How does a small protein grip a surface where hydrophobic side chains lie among lysines? That was the problem posed by this site on an archaeal ParE toxin, from the type II toxin-antitoxin system parDE. The site combined lysine-rich helices, a nonpolar patch and a strand with backbone groups open to hydrogen bonding. Each lysine also offered two kinds of chemistry: a charged tip and a greasy stem.

The target sequence: MTYKAFFTPTFEKQLKQAKKKDKTLSDRLKKSIKKVCENHEAGKPLKHDLKGTRRIHLNPFVLVYSIEGETVAFHYYEHHDKAY

The starting design, a 93-residue minibinder: DLEARLTEALERADKSVDADVEASERSVFIFIYKKDSDRGLMFNAVLNDEGEYVLYISEGGRQVELAKVPAKDFPREVVKAARRFMRLRFRSQ

All structures and binding effects described here were predicted by computation, and none was measured.

The binder met the toxin mainly with its strands. Its Phe29, Phe31 and Met42 covered the nonpolar patch, while its Glu3, Asp20, Glu22 and Asp38 formed salt bridges with target lysines. A script chose the mutations, and each candidate was built from, and compared with, the best design so far.

## Candidate 1: S27V

S27V left predicted binding essentially unchanged. Ser27, on the binder's second strand, had only grazed target Thr2, whereas the valine rested against target Glu38. Packing grew elsewhere too, but the binder lost hydrogen bonds to target Lys34 and Ala5, along with the contact between its Phe31 and target Ile33. These changes may have cancelled out, and the serine stayed.

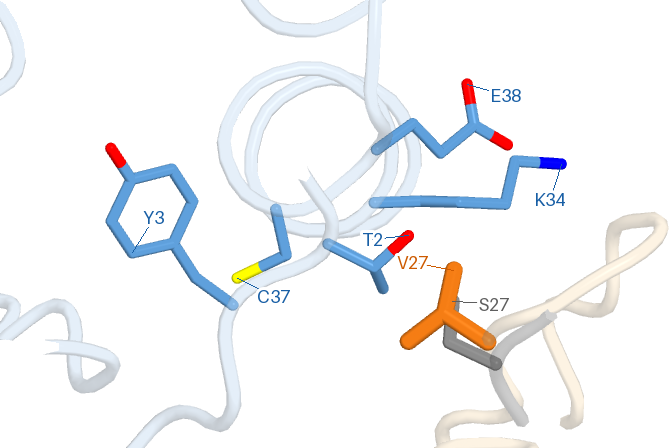
S27V with the old side chain in gray, the new one in orange and target residues, including Thr2 and Glu38, in blue. The close-ups each come from a single predicted structure, whose polar contacts are dashed; the text counts only contacts that most of the models share.

## Candidate 2: R39K

With R39K, the design scored about level with the start. Arginine and lysine are both long and positive, and from this binder loop each merely brushed target Lys16. The swap changed little and was not kept.

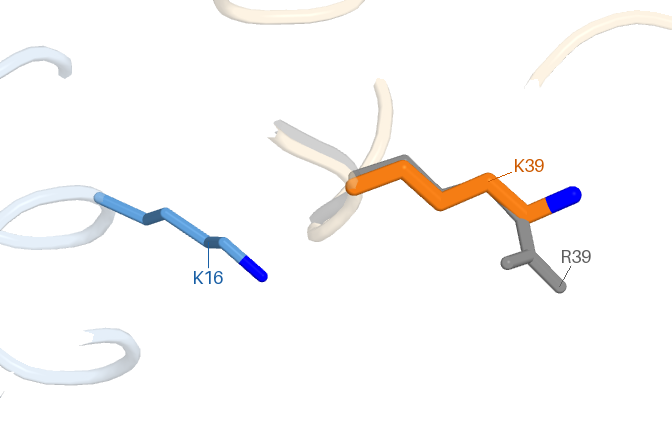
R39K beside target Lys16.

## Candidate 3: E3Y

Computed binding went down with E3Y. Glu3, in the binder's first helix, had formed a salt bridge with target Lys34, and the neutral tyrosine found no lasting partner. Binder Tyr33 also lost its hydrogen bond and packing with target Lys30. The missing charge pair was the likeliest cause, and the glutamate was retained.

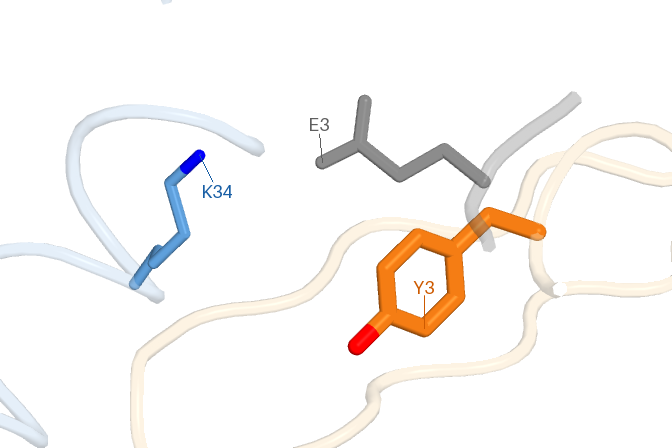
E3Y shown with target Lys34.

## Candidate 4: S37R

S37R was predicted to destabilize the complex and was dropped. The binder's loop serine had made only glancing contact with target Lys20, and the arginine made no steady contact at all. Extra positive charge near the target's lysines may have been unfavorable, but the contacts alone did not explain the result.

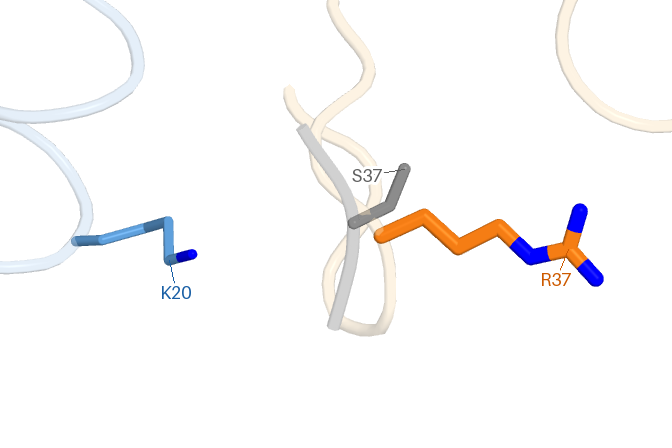
S37R and target Lys20.

## Candidate 5: R39Q and G40E

Together, R39Q and G40E reduced predicted binding. Glu40, on the binder's third strand, gained packing and a salt bridge with target Lys16, and binder Asp38 added a backbone hydrogen bond to that residue. However, binder Tyr33 and Met42 stopped packing against Lys16, Gln39 lacked even the arginine's faint contact with it, and binder Phe31 came away from target Ile33.

The new salt bridge may have come at the expense of more useful packing, although neither mutation was tested alone. Both were discarded.

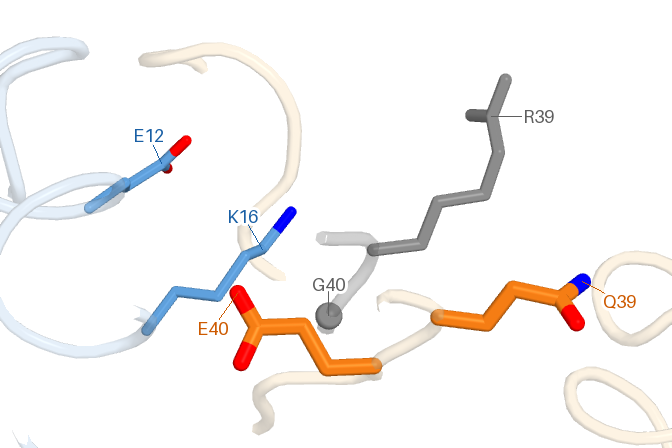
G40E and R39Q with target Glu12 and Lys16.

## Candidate 6: Y56W

Y56W made no appreciable difference to computed binding. On the binder's fourth strand, tryptophan lay against target Lys4 as tyrosine had, and binder Asp38 gained a backbone hydrogen bond to target Lys16. Either aromatic side chain seemed sufficient to cover Lys4, and Tyr56 remained.

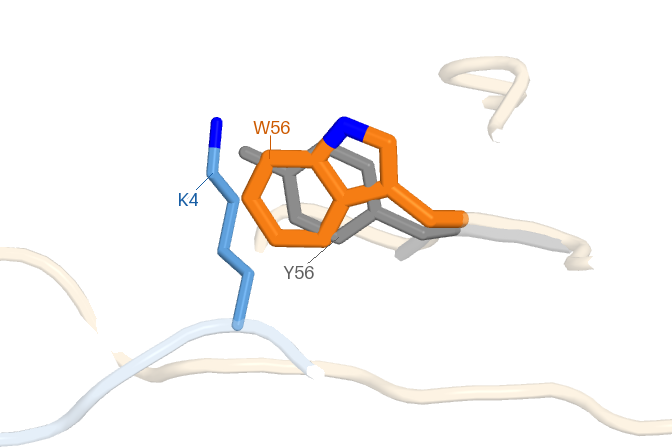
Y56W next to target Lys4.

## Candidate 7: R62Y

Predicted binding held steady with R62Y. Both side chains, on the binder's fifth strand, only skimmed target Phe6, so having aromatic rings near each other did not produce real packing. A backbone hydrogen bond from binder Ala23 to target Lys34 disappeared. The starting sequence was still the best design so far.

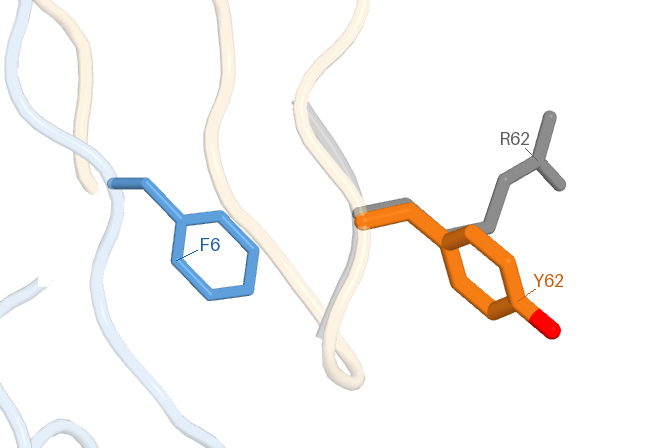
R62Y with target Phe6.

## Candidate 8: M42F

M42F improved predicted binding. From the binder's third strand, phenylalanine touched the same target residues as methionine: Phe7, Glu12, Leu15 and Lys16. Elsewhere, binder Asp18 settled against target Lys19, while binder Tyr33 let go of target Lys30.

Since position 42 kept its partners, the gain plausibly came from a better fit. A phenyl ring is broader and less flexible than a methionine side chain, which could suit a patch of aromatic and aliphatic carbon. This became the best design so far.

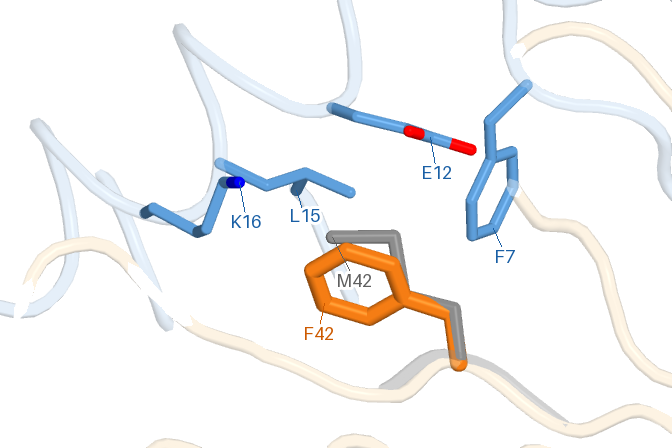
M42F among target Phe7, Glu12, Leu15 and Lys16.

## Candidate 9: S24H

Adding S24H sent computed binding sharply down. Ser24, in a binder loop, had nestled against target Lys34 and Glu38 and hydrogen-bonded to the latter. With histidine, the binder could not be placed reliably on the target, so there were no new contacts to interpret. The ring may have been too large for the space, and the mutation was rejected.

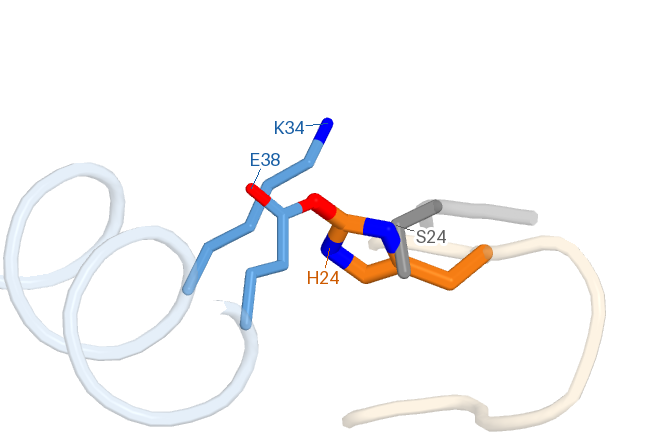
S24H with target Lys34 and Glu38.

## Candidate 10: D18E

D18E scored about the same as the M42F design and was not adopted. Both acids, on the binder's first strand, leaned against target Lys19. Lengthening the side chain by one carbon preserved the charge and reached no new partner.

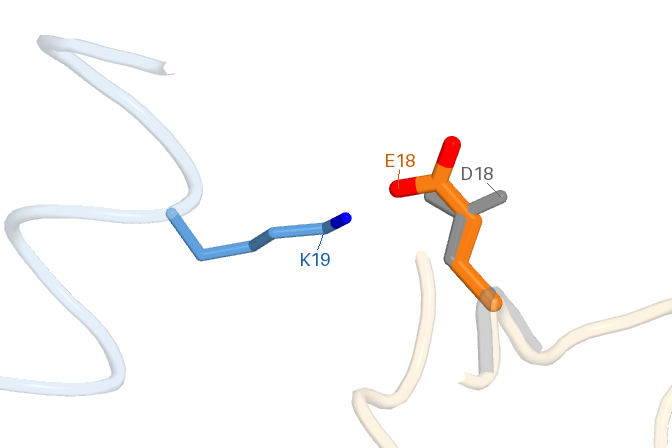
D18E beside target Lys19.

## Candidate 11: R39Q and G60S

The pair R39Q and G60S left predicted binding about where it was. In one binder loop, Gln39 grazed target Lys16 much as arginine had. In another, Gly60 had scarcely reached target Pro9 and Glu12, and serine made a backbone hydrogen bond to Glu12. Binder Asp18 meanwhile lost its packing against target Lys19. With no net benefit, neither mutation went forward.

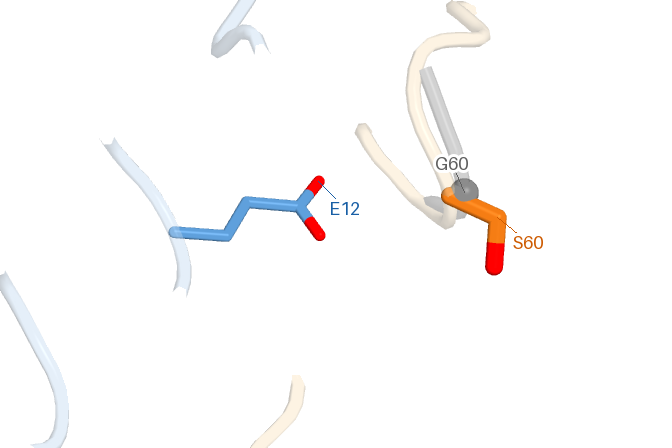
G60S and target Glu12.

## Candidate 12: E22N

E22N was predicted to destabilize the complex severely. From the binder's first strand, Glu22 had lain against target Lys30 and formed salt bridges with Lys31 and Lys34. The shorter, uncharged asparagine only brushed Lys30 and Lys31. Binder Arg26 also slipped off target Thr2, and although binder Tyr33 regained its contacts with target Lys30, that did not compensate.

This cluster of lysines appeared to need a negative charge with enough reach, and Glu22 stayed.

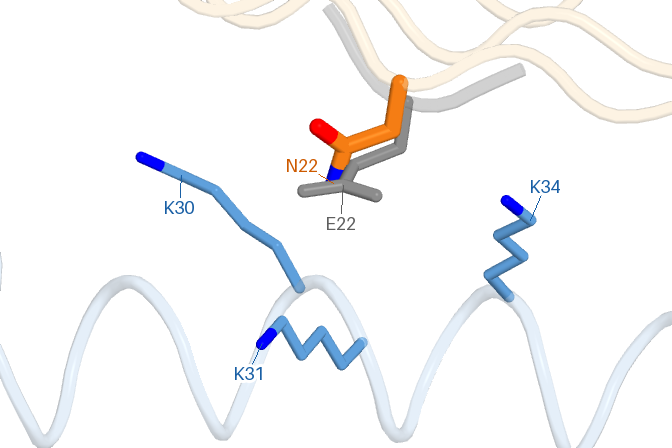
E22N with target Lys30, Lys31 and Lys34.

## Candidate 13: S58N

Computed binding went up with S58N. Ser58, on the binder's fourth strand, had hydrogen-bonded to the backbone of target Phe7. Asparagine bonded to the backbone of target Ala5 instead and packed against Phe7, while binder Gly61 gained a backbone hydrogen bond to target Glu12.

Asparagine reaches farther than serine and has separate donor and acceptor groups, which probably suited the target's exposed strand. S58N joined M42F in the best design so far.

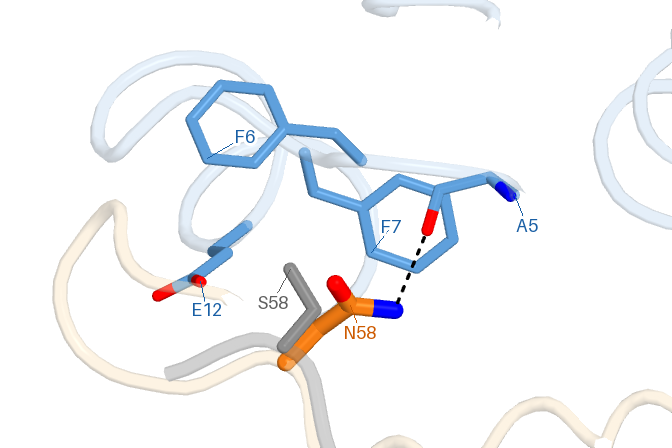
S58N with target Ala5, Phe6, Phe7 and Glu12.

## Candidate 14: G40A and Q63L

The candidate carrying G40A and Q63L scored above the best design so far. On the binder's third strand, alanine put a methyl group against target Lys16, which glycine had hardly reached. On the fifth, leucine traded glutamine's hydrogen bond to the backbone of target Ala5 for packing across Lys4, Ala5 and Phe6.

Binder Asn58 added contact with target Phe6 and a hydrogen bond to the Phe7 backbone, and binder Asp38 made a backbone hydrogen bond to target Lys16. Binder Tyr33 and Gly61 lost their respective contacts with target Lys16 and Glu12. Greater nonpolar coverage was a plausible reason for the gain, but the credit could not be divided between the mutations. Both were carried forward.

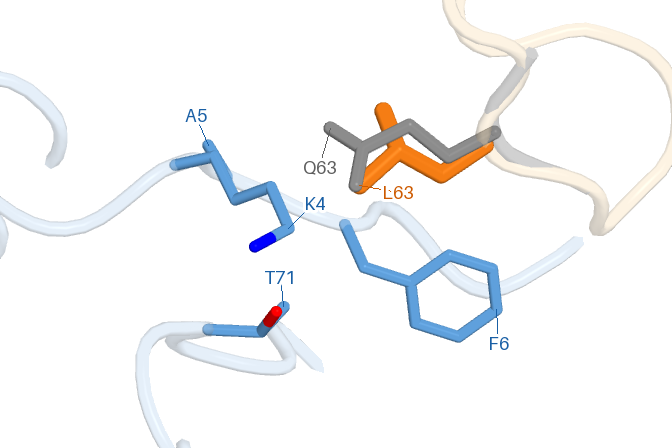
Q63L with target Lys4, Ala5, Phe6 and Thr71.

## Candidate 15: D20E

Predicted binding was effectively unchanged by D20E. On the binder's first strand, either acid formed salt bridges with target Lys19 and Lys30, packed against Lys30 and sat near the like charge of target Asp27. Both the attraction and the likely repulsion therefore persisted. Binder Tyr33 recovered a hydrogen bond to target Lys30, to no evident advantage, and Asp20 was kept.

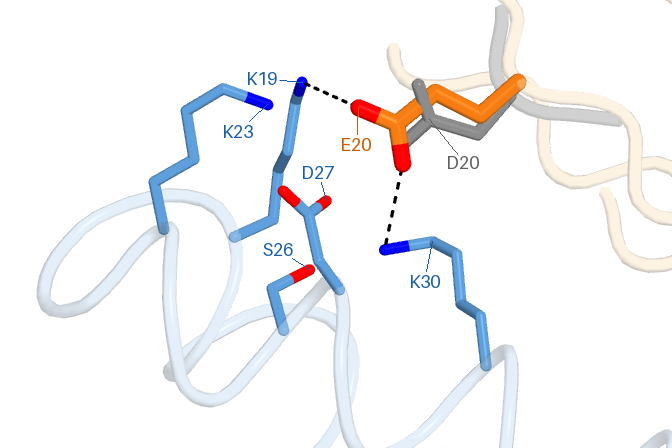
D20E with target residues including Lys19, Asp27 and Lys30.

## Candidate 16: Y33G and L63V

Combining Y33G with L63V greatly reduced predicted binding. Tyr33, on the binder's second strand, had rested against target Lys19, and glycine made no stable contact. Val63 still touched target Lys4 and Phe6 but no longer Ala5. The binder also lost the salt bridge from its Glu22 to target Lys31, the packing of its Asn58 against target Phe6, and the backbone hydrogen bond from its Gly60 to target Glu12.

Both mutations removed packing surface, and glycine can also loosen a strand, so either or both could have been responsible. Neither was kept.

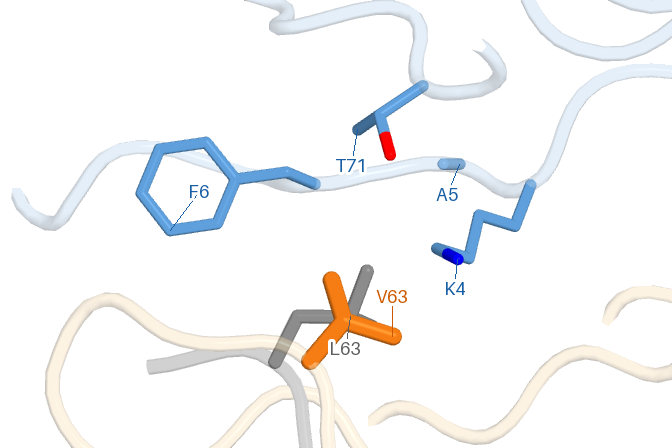
L63V with target Lys4, Ala5, Phe6 and Thr71.

## What the predictions favored

The best design overall was candidate 14, which carried G40A, M42F, S58N and Q63L. It scored far above the start, and its interface was predicted with confidence.

Its sequence: DLEARLTEALERADKSVDADVEASERSVFIFIYKKDSDRALFFNAVLNDEGEYVLYINEGGRLVELAKVPAKDFPREVVKAARRFMRLRFRSQ

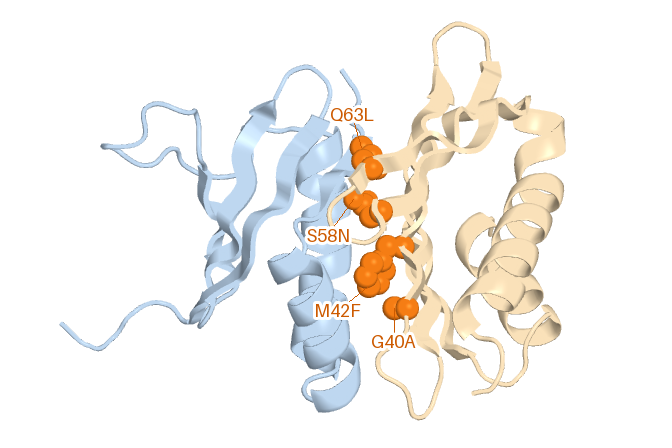
The whole final complex, with the target in pale blue, the binder in pale orange and side chains that differ from the start as orange spheres.

The predictions favored an aromatic core, with binder Phe29, Phe31 and Phe42 covering the patch formed by target Phe7, Leu15, Ile33 and Cys37. Along the target's strand, they favored amides at binder positions 44 and 58 to hydrogen-bond with the backbone, and accepted either tyrosine or tryptophan at 56. A small alanine at 40 and a leucine at 63 were favored as a pair.

Around that core, the target's lysines called for well-placed binder acids: Glu22 especially, Glu3 as well, and either aspartate or glutamate at 20. Binder position 24 did better with a small, hydrogen-bonding serine, while the swaps that kept only glancing contact at 39 and 62 gained nothing.

The changes to avoid, by these predictions, were removing the acid at 3 or 22, putting a bulky ring at 24 or an arginine at 37, and trimming 33 and 63 together. Glutamate at 40 with glutamine at 39 was also disfavored despite a new salt bridge, suggesting that a binder for this site should preserve its packing against the lysines as well as pair with their charges.